# A nanobody on the acidic flank of ATP synthase subunit F

The surface covered by this nanobody spanned two helices and their neighbouring loops on subunit F of the A-type ATP synthase from Haloferax volcanii. It was rich in glutamate and aspartate, with small polar and hydrophobic side chains among them.

Target sequence: MSQEIAVIGSPDFTTGFRLAGVRKFENVPDEAKDDELDEAVTRTLEDEDVGIIVMHEDDLDHLSRNARQSVERSIEPTLVTLGGSGGASGLRDQIKRAIGIDLMDE

Starting nanobody: QLQLVESGGGLVQPGGSLRLSCEASGFTRRYAPIGWYRQAPGKQRELVAFIRFLGVSKYADSVKGRFTISRDNAKNTVYLQMNSLRPEDTAIYYCAKARGGGGLDDESAYAYWGKGTPVTVSS

Folding the sequences together gives this model.
Amino acid sequence: MSQEIAVIGSPDFTTGFRLAGVRKFENVPDEAKDDELDEAVTRTLEDEDVGIIVMHEDDLDHLSRNARQSVERSIEPTLVTLGGSGGASGLRDQIKRAIGIDLMDE
Amino acid sequence: QLQLVESGGGLVQPGGSLRLSCEASGFTRRYAPIGWYRQAPGKQRELVAFIRFLGVSKYADSVKGRFTISRDNAKNTVYLQMNSLRPEDTAIYYCAKARGGGGLDDESAYAYWGKGTPVTVSS
Repeated sequence: MSQEIAVIGSPDFTTGFRLAGVRKFENVPDEAKDDELDEAVTRTLEDEDVGIIVMHEDDLDHLSRNARQSVERSIEPTLVTLGGSGGASGLRDQIKRAIGIDLMDE
Repeated sequence: QLQLVESGGGLVQPGGSLRLSCEASGFTRRYAPIGWYRQAPGKQRELVAFIRFLGVSKYADSVKGRFTISRDNAKNTVYLQMNSLRPEDTAIYYCAKARGGGGLDDESAYAYWGKGTPVTVSS
């Protein structure tokens, strides 16, 4: 019960996870990441029900040093990053590999 | 096994200072917001201050400018520096750990409570 997945990123990134039944999201559009991503990560680290945080690897570059170190070093919750592959099919494969669940029809 | 332990309370004269500490032990998560509450005899427990994981903090109006909350994440410890103490600051001070970042003004947001440390401010 207390080990939910939280997905942080742009709507393009988070939509696939929502369709697959993930319930915790921080939607941060690309243009707002420098200003808002620190708070999104902070809220997610603070949430005791979250066991896994999923982010695109490129989004880590928008975090302050302290936020980035905190999320990267966290054991519980643990960060899973996905790579910068193109297309919806690449994203779905990364989701499957990263969390070990076939969340979507392929 | 899961504990919040307050320390640093005592007797102090008006205008004096105390530094309270709240050490968390047995918790695997180090990111929770921490609040300080106080309860004077015959009164409801009230929020004094809270601090979020990355240092954002909020204070009750009655203590702004006199009290400072801080955290040392390496020691898993939160501090309340209380300056310019007044007799009305006399209370038992509790630290409390929240479940998440929402509703931190509301006592119900806090799932874990310490036993309290008494502070008496008198001549």

Nothing was tested at the bench, so every structure and every change in binding described here is a prediction. Residues are numbered sequentially along each chain, without an antibody numbering scheme. Each candidate was made from, and compared with, the best design so far, called the baseline.

## The loop around target E48

The first candidate, R29N+F53K, was expected to be a far weaker binder. Binder R29 had formed a salt bridge with target E76 and hydrogen bonds to the backbone of target D47, E48 and V50, while binder F53 had rested against target L45, E46 and S70. The mutant could not be placed reliably on the target, and neither mutation could be blamed alone.

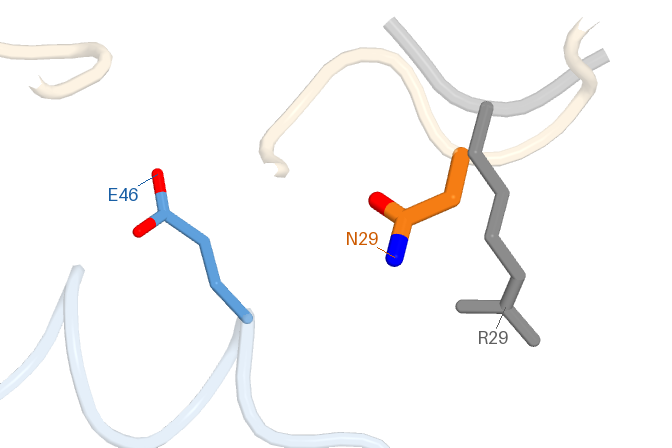
R29N near target E46, with the old binder laid onto the new pose; the old side chain is gray, the new one orange and the target's residues blue. Dashes in these pictures mark polar contacts in a single prediction; a bond that most other predictions lack is treated as absent in the text.

R99N reduced predicted binding. Binder R99 had lain against target E48, their backbones joined by a hydrogen bond, whereas asparagine only grazed that loop. The salt bridge from binder R29 to target E76 also disappeared, suggesting that the disturbance spread.

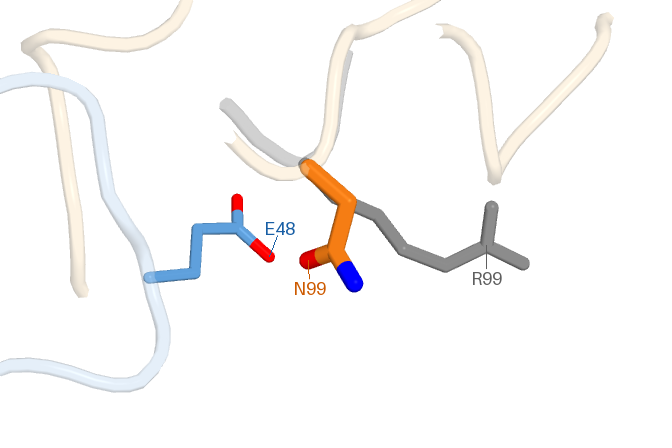
R99N beside target E48.

With T28N+R99K, predicted binding was essentially unchanged, and the starting design remained the baseline. Lysine kept both the packing and the backbone bond with target E48, so a long, positive side chain seemed an adequate substitute. Binder N28 lost threonine's hydrogen bond to target E76.

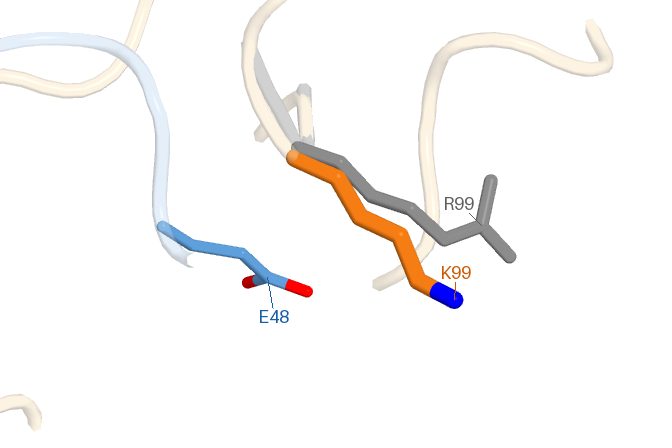
R99K beside target E48.

## The helical face and the edge at target D49

A32S+L54N left expected affinity about where it was, and was not kept. Binder S32 only brushed target E46, while binder position 54 traded contact with target A67 for contact with target T42.

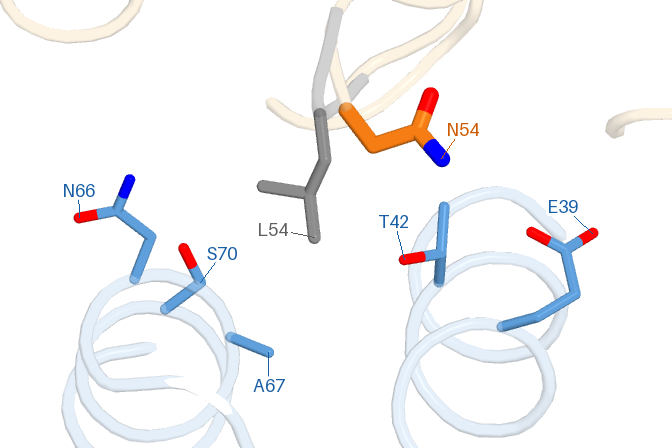
L54N among target E39, T42, N66, A67 and S70.

F53V+G100K was predicted to stabilize the complex and became the baseline. Where glycine had offered almost nothing, binder K100 lay along target D47 and formed a salt bridge with target D49, despite the like charge of target K24 nearby. Binder V53 kept the backbone hydrogen bond to target E46 and touched target T42 in place of L45 and S70. Binder Y112 also gained a hydrogen bond to target E48.

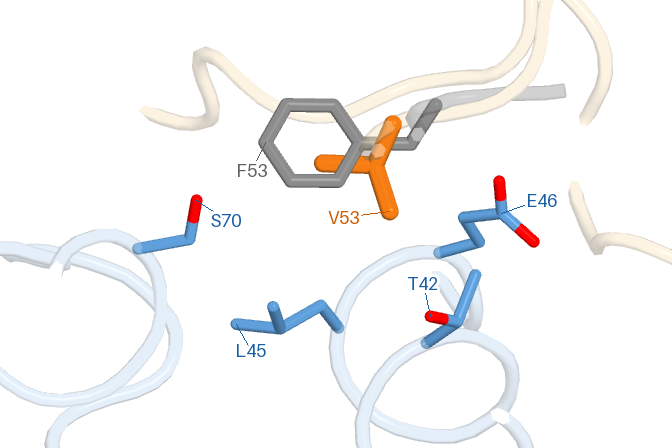
F53V with target T42, L45, E46 and S70.

The reversion K100G was expected to reduce affinity. It removed the packing against target D47 and the bridge to target D49, and the bond from binder Y112 went too. This isolated the lysine's contribution, which probably came from extending a positive charge to the acidic loop.

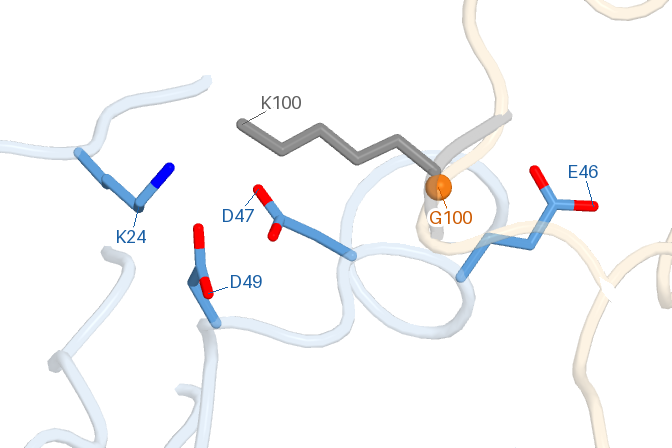
K100G with target K24, E46, D47 and D49.

The other reversion, V53F, made no appreciable difference to predicted binding. Phenylalanine regained target L45 and S70, and both residues held target E46 through their backbone. The earlier gain therefore appeared to belong mainly to binder K100, though valine stayed in the baseline.

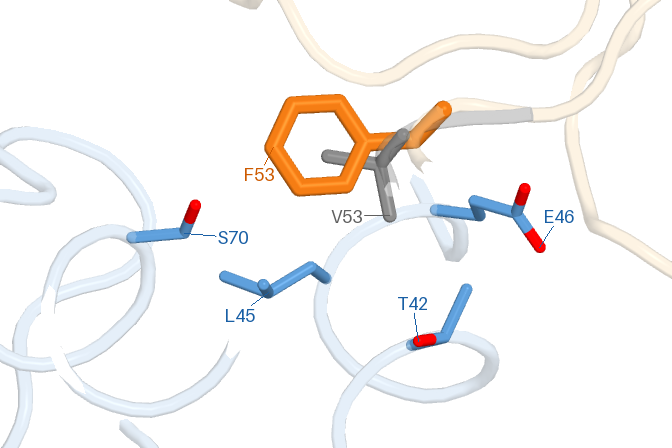
V53F with target T42, L45, E46 and S70.

## Between target E46 and E76

R99K alone was expected to give a slightly weaker binder. In this baseline, binder R99 also formed a salt bridge with target E48. Lysine preserved the backbone bond and packing but lost that bridge, a plausible reason for the small cost.

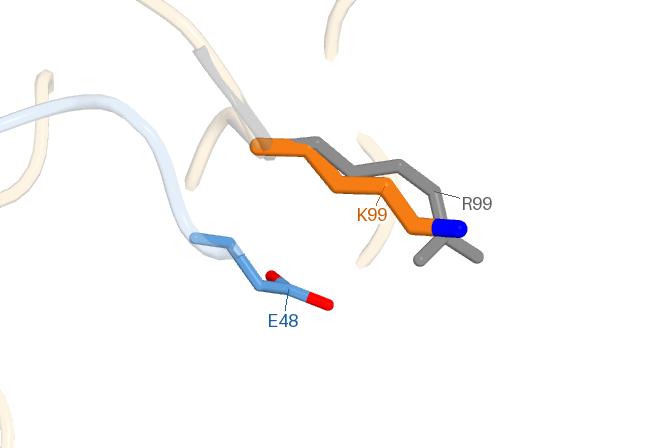
R99K next to target E48.

Predicted binding fell with R29V+L54T. Valine made no lasting contact, giving up arginine's hydrogen bonds to the target backbone and its bridge to target E76. Binder T54 still touched the target, at T42 and A67, but binder R30 now sat near the like charge of target R73. The losses pointed toward CDR1, the first binding loop, although the mutations were not separated.

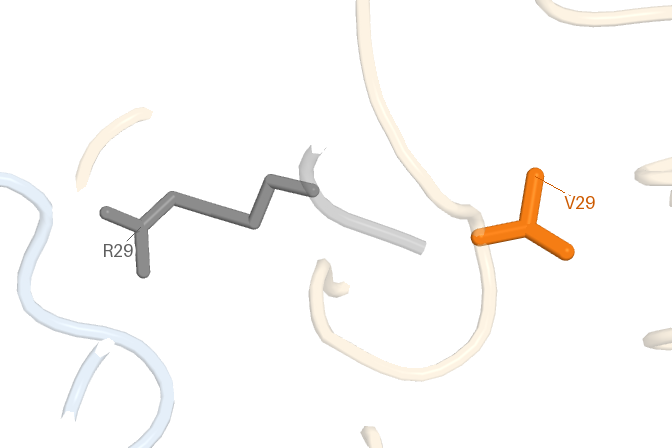
R29V, with the old binder laid onto the new pose and no target residue close enough to draw.

P33H+G101R was predicted to destabilize the complex severely. Binder P33 had nestled against target E46, which binder G101 had also skimmed. Larger side chains may have crowded that spot, but no dependable structure emerged to show it.

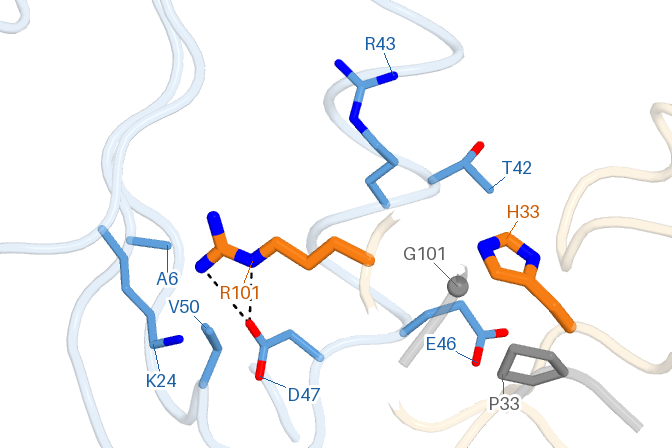
G101R and P33H with nearby target residues, including K24, T42, R43, E46 and D47.

R29G+V56S was expected to enhance affinity, and both mutations were carried forward. Glycine surrendered the contacts of binder R29, but the neighbouring R30 stepped in, lying against target E48 and hydrogen-bonding to the backbone of target D47 and V50. Glycine's flexibility may have allowed a handover that valine had not. Binder position 56 made no steady contact before or after, though a contribution from it could not be excluded.

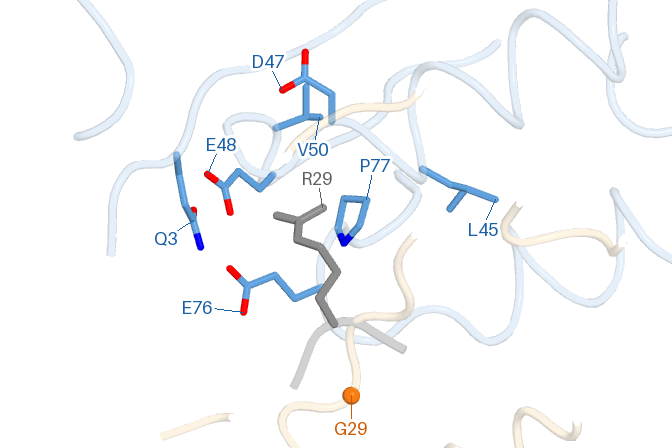
R29G with target Q3, L45, D47, E48, V50, E76 and P77.

## The patch around target T42 and A67

For V53F+L54N, predicted binding was greatly reduced. Binder L54 had bridged target T42 and A67, with a backbone hydrogen bond to target N66, while asparagine scarcely reached T42. Phenylalanine added contact with target T42 and L45, but salt bridges were lost from binder R30 to target E76 and from binder K100 to target D49.

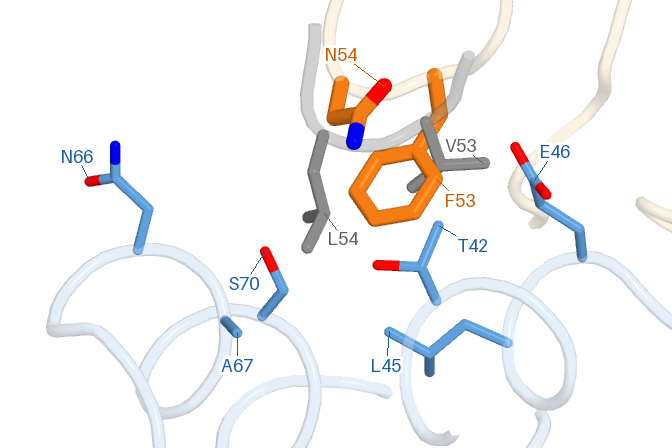
V53F and L54N with target T42, L45, E46, N66, A67 and S70.

L54N by itself was expected to reduce affinity, though less severely. Asparagine hydrogen-bonded to target T42 but let go of target N66 and A67, suggesting that leucine's hydrophobic shape spanned the helices better. The same mutation had been tolerated alongside A32S, when leucine had less contact to lose. The milder result also implied that phenylalanine had added to the previous candidate's penalty.

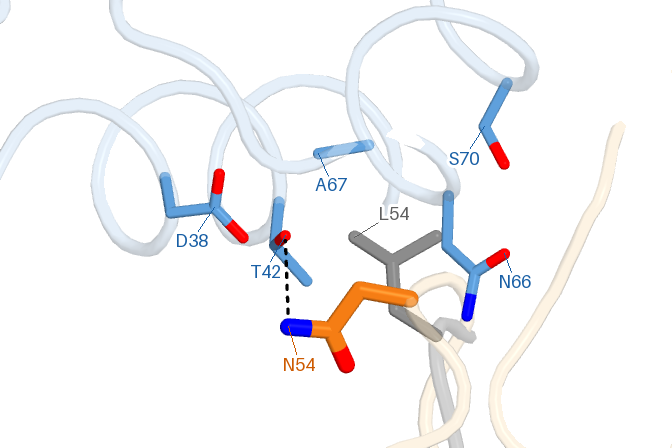
L54N with target D38, T42, N66, A67 and S70.

## The acidic ridge and target L45

R52A+K97H was expected to be a much weaker binder. It removed the side chains behind salt bridges from binder R52 to target E39 and E46, and from binder K97 to target E48. Lost charge pairing was a likely cause, but the complex could not be modelled with confidence, and each mutation's share remained unknown.

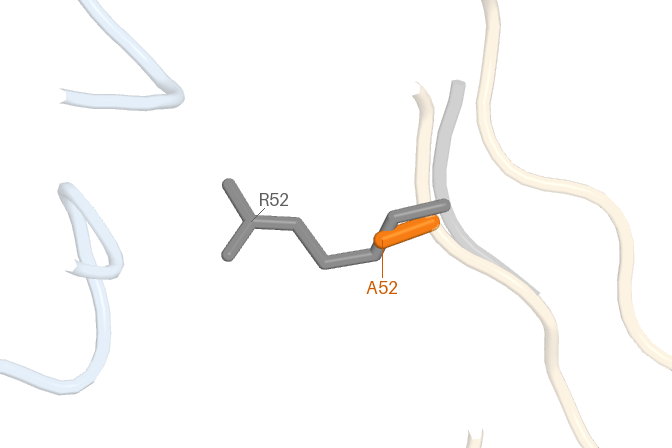
R52A, with the old binder laid onto the new pose and no target residue near enough to draw.

G29R+K100R lowered predicted binding. Binder R29 reclaimed its old site, and binder R30 lost its hold on target D47, E48 and V50. Binder R100 formed salt bridges with target D47 and D49, so the contacts showed no obvious defect there. The site may have suited an arginine from binder position 30 better, but the pair did not prove it.

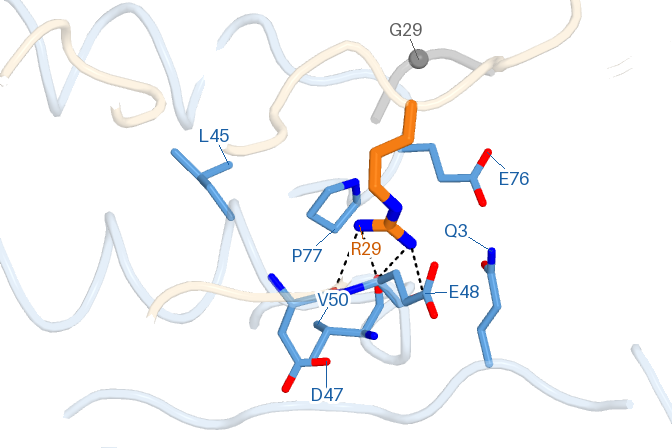
G29R near target D47, E48, V50 and E76, with the old binder laid onto the new pose.

R52Y+K100R was predicted to destabilize the complex greatly, and no reliable binding arrangement was found. Tyrosine could not supply the charge that binder R52 had offered target E39 and E46. Since binder R100 had fitted the interface in the previous candidate, R52Y was the likelier cause, though it was not tested alone.

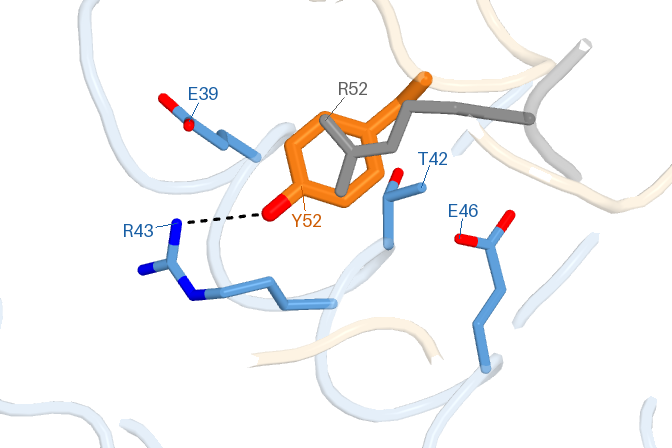
R52Y with target E39, T42, R43 and E46.

Y31N improved predicted binding and joined the baseline. Tyrosine had leaned on target L45, S74 and P77 in the starting design, but by now it only grazed L45, as did asparagine. The contacts did not explain the gain.

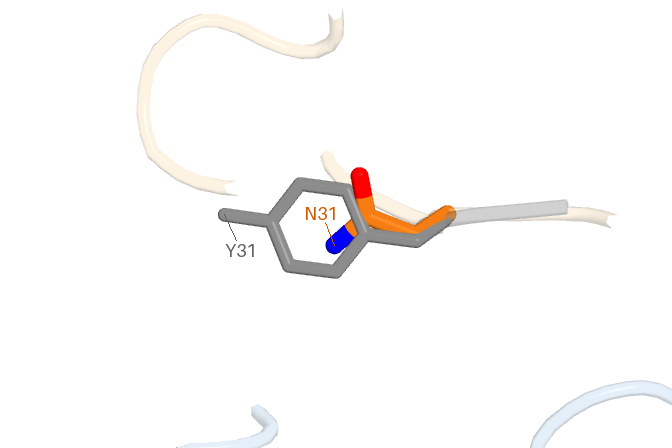
Y31N, with no target residue close enough to draw.

## The interface as a whole

The best design carried R29G+Y31N+F53V+V56S+G100K. Its interface was modelled with confidence, and it was expected to be a far stronger binder than the starting nanobody.

Final nanobody: QLQLVESGGGLVQPGGSLRLSCEASGFTGRNAPIGWYRQAPGKQRELVAFIRVLGSSKYADSVKGRFTISRDNAKNTVYLQMNSLRPEDTAIYYCAKARKGGGLDDESAYAYWGKGTPVTVSS

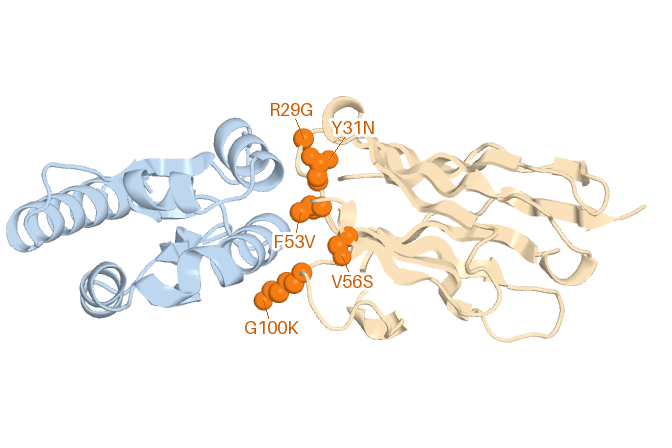
The final complex, with the target pale blue, the binder pale orange and the side chains that differ from the start as orange spheres.

The predictions favored long, positive side chains at particular places along this acidic surface. Binder R30 reached target E76 and the backbone of the acidic loop, binder R52 paired with target E39 and E46, binder R99 with target E48, and binder K100 with target D49. Single mutations supported the last two, while the case for the others rested on contacts and paired changes.

Among those charges, the favored design used modest nonpolar side chains: binder P33 and V53 against target E46, and binder L54 across target T42 and A67. Glycine at binder position 29 appeared to make way for R30, and asparagine was preferred to tyrosine at 31. On the binder, the predictions argued against removing the charge at 52 or 100, shortening 99 to asparagine, enlarging 33 and 101 together, and placing asparagine at 54 once leucine spanned both helices, especially with phenylalanine beside it.